# Side-chain replacements in a minibinder for D,D-heptose 1,7-bisphosphate phosphatase

The target is D,D-heptose 1,7-bisphosphate phosphatase from Calditrichota.

Target sequence: MKKAVFLDRDGTINEEMGYINHASRFIIFDFVPEAIKILNECGFLVLIVTNQSGVARGYFSEELLISLHNNLIAKVEKNQAKIEKIYYCPHHPNEGIKKYKLDCNCRKPKPGMIEMARDEYNIDLGDSYIIGDRYKDVQFGQNMGLHTIMVLTGYGLGEYSYQNKDWPTQPEYICNNLLDAANLIKSIQSKY

Starting binder: MEEKIKEFLENMNKEQTQEFIIIYDVLKNKYSDEKELLKTVLHESLDDDDDFDLKKYLKILNR

In silico complex, binder last:
Amino acid sequence: MKKAVFLDRDGTINEEMGYINHASRFIIFDFVPEAIKILNECGFLVLIVTNQSGVARGYFSEELLISLHNNLIAKVEKNQAKIEKIYYCPHHPNEGIKKYKLDCNCRKPKPGMIEMARDEYNIDLGDSYIIGDRYKDVQFGQNMGLHTIMVLTGYGLGEYSYQNKDWPTQPEYICNNLLDAANLIKSIQSKY
Amino acid sequence: MEEKIKEFLENMNKEQTQEFIIIYDVLKNKYSDEKELLKTVLHESLDDDDDFDLKKYLKILNR
Repeated sequence: MKKAVFLDRDGTINEEMGYINHASRFIIFDFVPEAIKILNECGFLVLIVTNQSGVARGYFSEELLISLHNNLIAKVEKNQAKIEKIYYCPHHPNEGIKKYKLDCNCRKPKPGMIEMARDEYNIDLGDSYIIGDRYKDVQFGQNMGLHTIMVLTGYGLGEYSYQNKDWPTQPEYICNNLLDAANLIKSIQSKY
Repeated sequence: MEEKIKEFLENMNKEQTQEFIIIYDVLKNKYSDEKELLKTVLHESLDDDDDFDLKKYLKILNR
């Protein structure tokens, strides 16, 4: 079985902008290609799982979303790192246009994107990590049996500062950003 | 914009207020259109499963 790191996109890989309706608003953090390379070198598949309800709400097209993801993949590969696959959910159960207004199984915290990745790549979730900037990503990861790392980019610092005392469960680790999270995982791996 | 934010906050519980503030603080300098900013913050801060609360705030925004 393989091991993976599941990444949220917004606030973890790129600056949190709310909705990204133009390429100029898709600002990948400078440390991201190096972080992904470190994870690859530790033997992890790197996978992205992201809710993109802006498609359903009509803020941007699915075509734009795919174009942004192709640019992200190209940037990462130019730096000798690899994103294995990007899973995204373009749906919203209650607000949306046509085929995107759907109560699907893929919108986090529903398990569909993780289950697809697990089955596609034969992933051991117990040896795998989820990294995100929202507490709801931590809860999602815990419910899926993943190791959890919260980063303080995006919404993470605000959620940590205002809400940490009230969380029913803590993230397994808290890191300043994805590069720090990658170095932490590398450190854990080298001890064994 | 201050009057609408005050009205939003008057109608929010503690958790909703914290979420609004967290998201607003991140996004406030990333939009030039105040209405677009507030609409986005409302969408991000109110749970997608809480539709009638969102509808109430969108009405305030659109007045």

All structures and binding outcomes here are computed, and none has been tested experimentally.

## Q18→N/L27→N/H43→Q

In the starting binder, the first parent, Q18 grazes target Y162 and Q163, L27 rests on target E16, M17 and G18, and H43 engages target R57 and Y59. Is Q18→N/L27→N/H43→Q a predicted upgrade or downgrade?

A large downgrade. N27 hydrogen-bonds to target Y155 but leaves the loop, and Q43 trades target R57 for Y19. Lost packing may be responsible, though no replacement is tested alone.

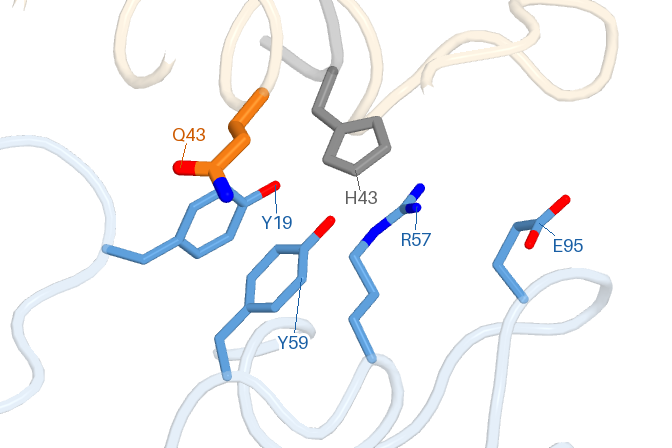
H43→Q near target Y19, R57 and Y59, with the old side chain gray, the new orange and the target blue. Throughout, dashed lines are the polar contacts of just the one model drawn; only those that persist from model to model count as bonds in the text.

## I22→F

I22, in binder helix 2, nestles against target Y155, G158, E159, Y162 and Q163. Should I22→F bind less or more avidly than the parent?

Far less avidly, the model predicts. F22 loses target Y162 and Q163, and binder V26 leaves target E16. The ring probably fits poorly here.

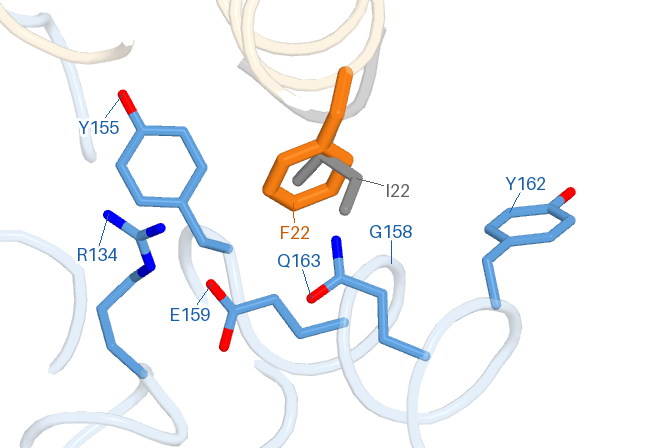
I22→F among target Y155, G158, E159 and Y162.

## Q18→D/D48→S

Binder Q18 skims the target, while D48 in helix 3 forms a salt bridge with target R107. Does Q18→D/D48→S make the modeled binder stickier?

No, about equally sticky, so the parent stays. S48 loses the bridge and D18 nears the like-charged target D166, but a new bridge from binder K14 to D166 may compensate.

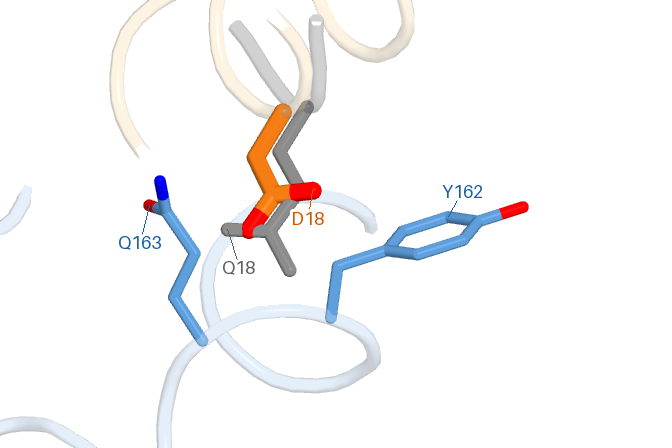
Q18→D beside target Y162 and Q163.

## I22→V/K30→R/Y31→R

Binder I22 lies against target Y155 through Q163, K30 pairs with target E15, and loop residue Y31 hydrogen-bonds to target R25 and the M17 and Y19 backbone. Would swapping the parent for I22→V/K30→R/Y31→R improve predicted binding?

No, a major setback. V22 loses target Q163, and R30 keeps its salt bridge. R31 keeps the backbone bonds but crowds target R25 with positive charge, one plausible cause.

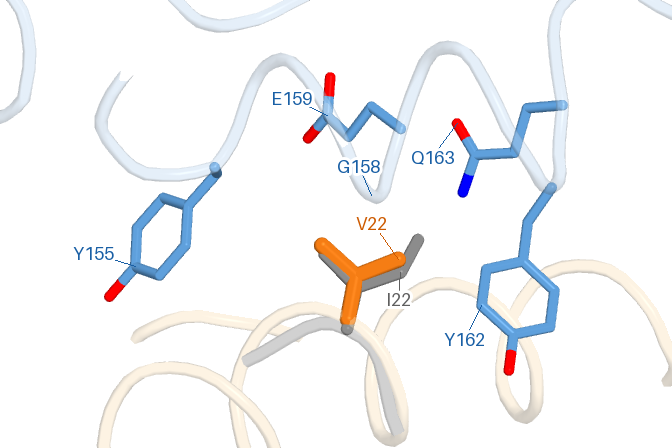
I22→V near target Y155, Y162 and Q163.

## Y31→A

Besides its hydrogen bonds, binder Y31 leans on target M17. Were the binder to carry Y31→A, how would it fare?

Likely worse than the parent. A31 makes no lasting contact, and binder K30 loses its bridge to target E15. Tyrosine appears to steady this end of the interface.

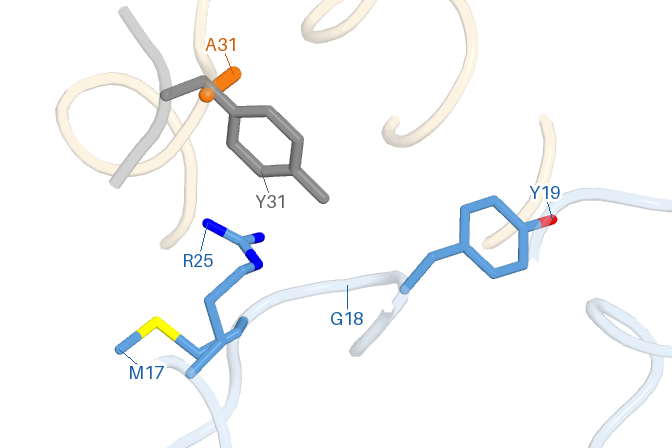
Y31→A beside target M17, Y19 and R25.

## L46→S

L46, in binder helix 3, has no stable contact with the target. Is L46→S likely to harm binding?

No, it is predicted to help, and the variant becomes the parent. S46 hydrogen-bonds to target R57, as does the backbone of binder H43, while binder D47 bonds to target S53. A small hydroxyl seems to suit this polar patch, despite some contacts lost at binder Y31 and T40.

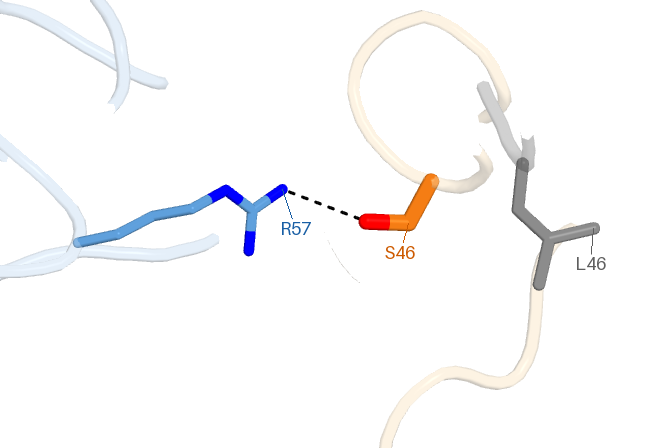
L46→S beside target R57.

## K30→Q/Y31→D/D48→E

Binder K30 and Y31 hold the target's M17 loop and R25, and D48 now pairs with target R107 and K136. Is K30→Q/Y31→D/D48→E an expected upgrade or downgrade?

A steep downgrade, with no reliable bound structure to inspect. Losing both the lysine's charge and the tyrosine's ring is a plausible explanation.

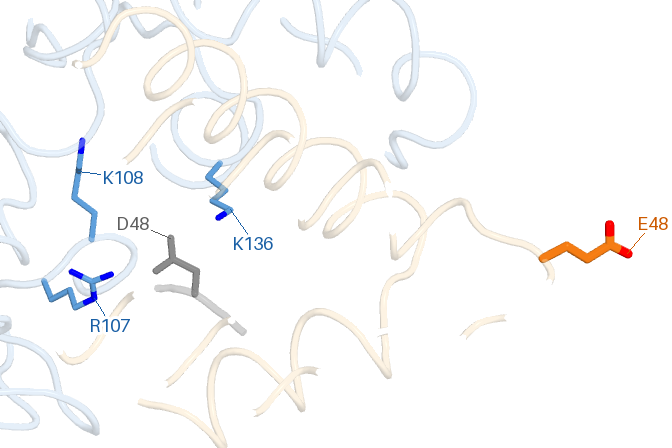
D48→E overlaid on the parent's pose, near target R107 and K136.

## Q18→R/I23→V/K30→A

Binder Q18 brushes target Y162 and Q163, I23 rests on target Y155, and K30 bonds to target E15, E16 and R25. Is Q18→R/I23→V/K30→A predicted to bind less or more avidly?

Much less avidly, and the model cannot place it with confidence. Alanine cannot form the salt bridge to target E15, although the other replacements may contribute.

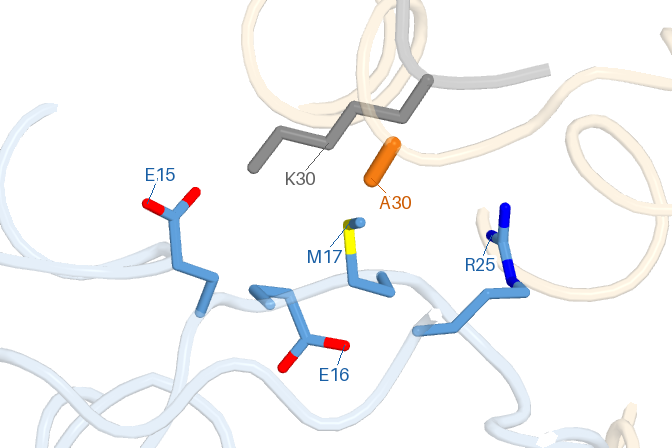
K30→A overlaid on the parent's pose, near target E15, E16 and R25.

## L27→Y/Y31→H

Binder L27 covers target E16 through G18, and Y31 bonds to target M17 and R25. Does L27→Y/Y31→H make the binder stickier in the model?

No, far less sticky. Y27 adds hydrogen bonds to target E16 and G18, but H31 disengages and binder T40 leaves target Y19. The local gains apparently cannot offset these losses.

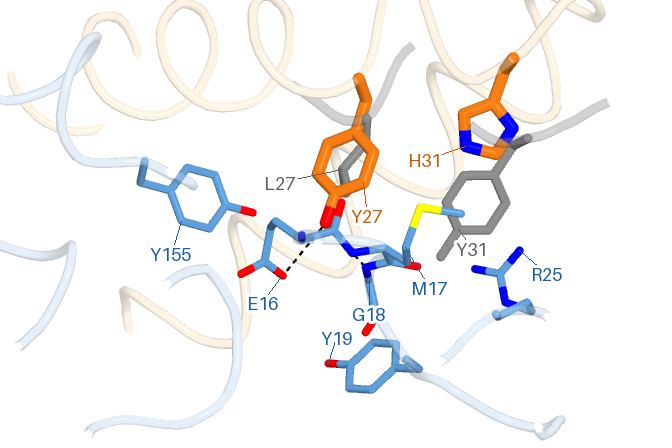
L27→Y/Y31→H near target E16, M17, G18 and R25.

## I23→K/E44→K

Binder I23 touches target Y155. Binder E44 hydrogen-bonds to that tyrosine and rests on target Y19, close to the like-charged target E16. Would adopting I23→K/E44→K improve computed binding?

No, a severe setback, with no trustworthy pose. Lysine at 44 might seem to complement target E16, but no contacts are available to explain the result or separate the replacements.

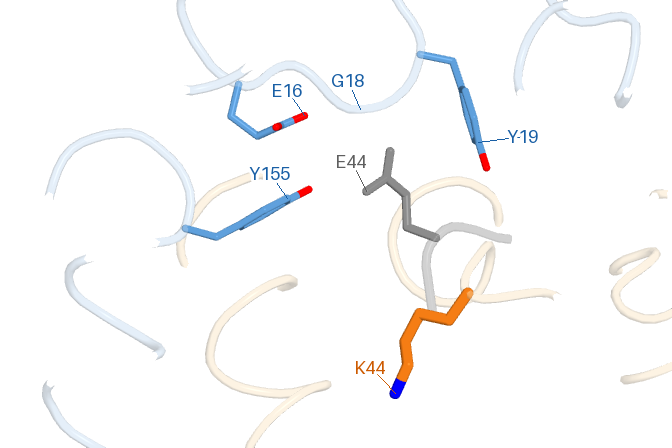
E44→K overlaid on the parent's pose, near target E16, Y19 and Y155.

## E36→S/L54→A

Binder E36 grazes target N21, and L54 in helix 4 rests on target E95. How would a binder carrying E36→S/L54→A fare?

Likely far worse than the parent. Neither new residue keeps contact, the pose shifts, and binder E44 loses its bond to target Y155. Leucine may help seat the binder or support its fold.

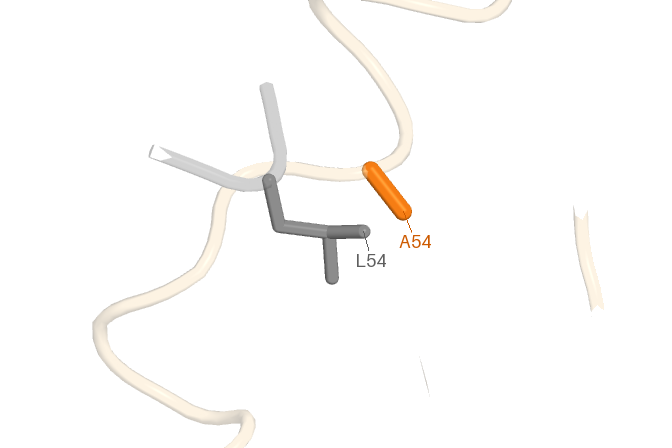
L54→A with the old binder overlaid on the new pose and no target residue close enough to draw.

## Y31→K

The parent's Y31 bonds to the target M17 backbone and both bonds to and leans on target R25. Is Y31→K likely to harm binding?

Yes, it is predicted to be very harmful, and no dependable pose emerges. As with alanine, losing the tyrosine probably matters, and a positive charge near target R25 could add to the cost.

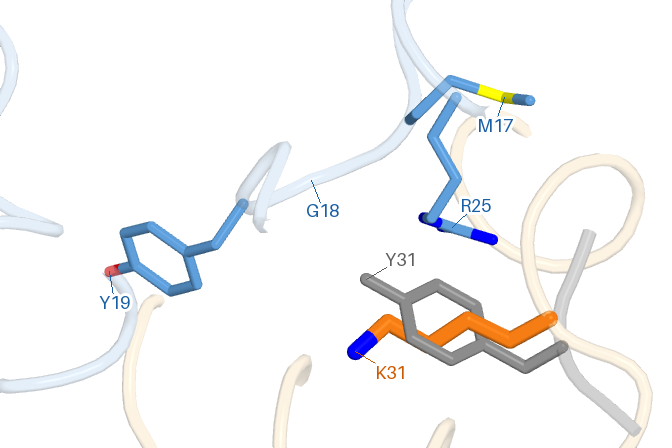
Y31→K overlaid on the parent's pose, near target M17 and R25.

## E19→Q/E44→Q

Binder E19 pairs with target R134 but lies near target E159, while binder E44 lies near target E16. Is E19→Q/E44→Q a predicted upgrade or downgrade?

An upgrade, and the new parent. Q19 hydrogen-bonds to target R134, E159 and Q163. Q44 keeps target Y19 and Y155 and adds a bond to the G18 backbone. Neutral amides probably relieve repulsion while retaining hydrogen bonding, though their separate contributions are unknown.

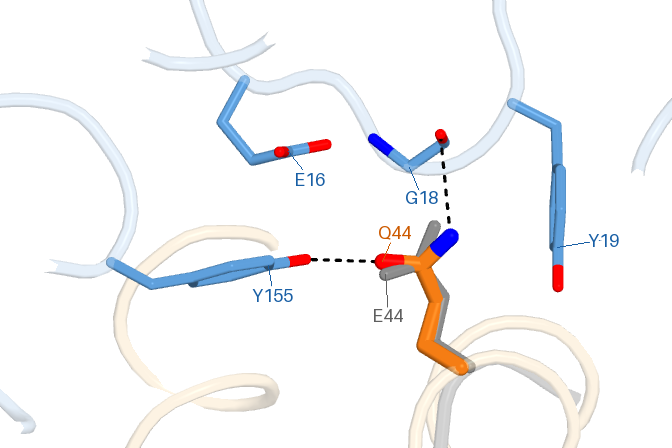
E44→Q among target E16, G18, Y19 and Y155.

## E15→F/I23→K/S45→I

Binder E15 only skims target Q163, I23 lies on target Y155, and S45 has no persistent contact. Should E15→F/I23→K/S45→I bind less or more avidly?

More avidly, by prediction, so it becomes the parent. F15 settles against target Q163, K23 keeps target Y155 despite the nearby positive R134, and I45 stays unengaged. Added packing, including binder Q44 on target Y155, may explain the gain. Lysine is tolerated at 23 here, casting suspicion on E44→K in the earlier pairing.

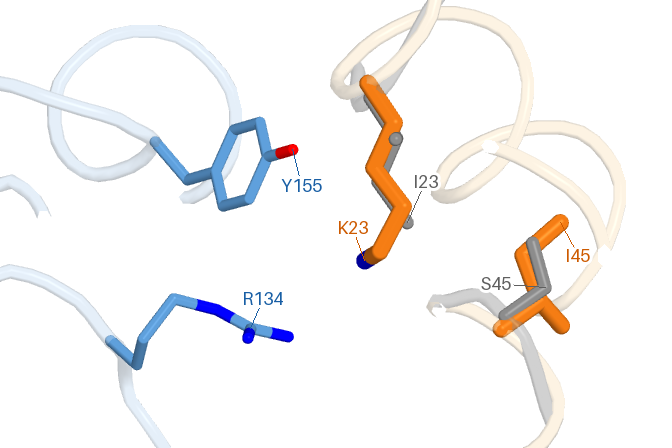
I23→K/S45→I with target R134 and Y155.

## L27→W/S46→K/D50→Y

Binder L27 covers target E16 through G18, S46 bonds to target R57, and loop residue D50 pairs with target R107. Is L27→W/S46→K/D50→Y expected to make the binder stickier?

No, much less sticky. W27 bonds to target Y155 but loses E16, K46 trades target R57 for E95, and Y50 turns its salt bridge into a hydrogen bond. Binder K30 and Y31 also lose bonds, suggesting the bulkier side chains unsettle the fit.

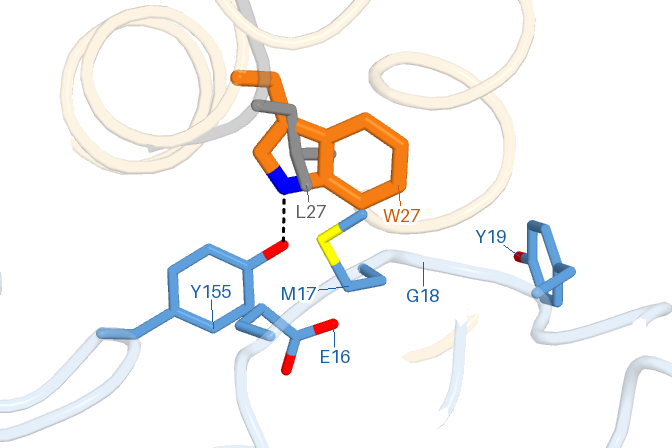
L27→W near target E16, M17, G18 and Y155.

## What this target wants from a binder

The best design carries E15→F/E19→Q/I23→K/E44→Q/S45→I/L46→S and is predicted to bind far better than the start.

Final binder: MEEKIKEFLENMNKFQTQQFIIKYDVLKNKYSDEKELLKTVLHQISDDDDDFDLKKYLKILNR

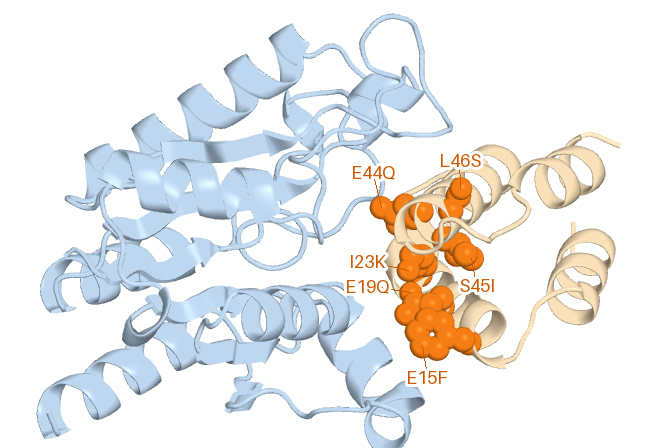
The final complex, with the target pale blue, the binder pale orange and changed side chains as orange spheres.

On binder helix 2, the predictions favor aliphatic side chains: I22 against the target's Y155–Y162 stretch, and V26 and L27 beside target E16. Binder K30 supplies a positive partner for target E15, and Y31 an aromatic hydrogen bonder for the target's M17 loop and R25. Every variant altering 22, 27, 30 or 31 fares worse, though only 22 and 31 are tested alone.

Where the target presents acidic or mixed charges, the predictions favor neutral glutamines at binder 19 and 44, tested as a pair. Facing target R57 and R107, they favor a small hydroxyl at binder 46, with H43 and the acidic D47 and D50 retained. They argue against a bulky ring at binder 22, a positive charge at 31 and, less certainly, lysine at 44 or trimming L54.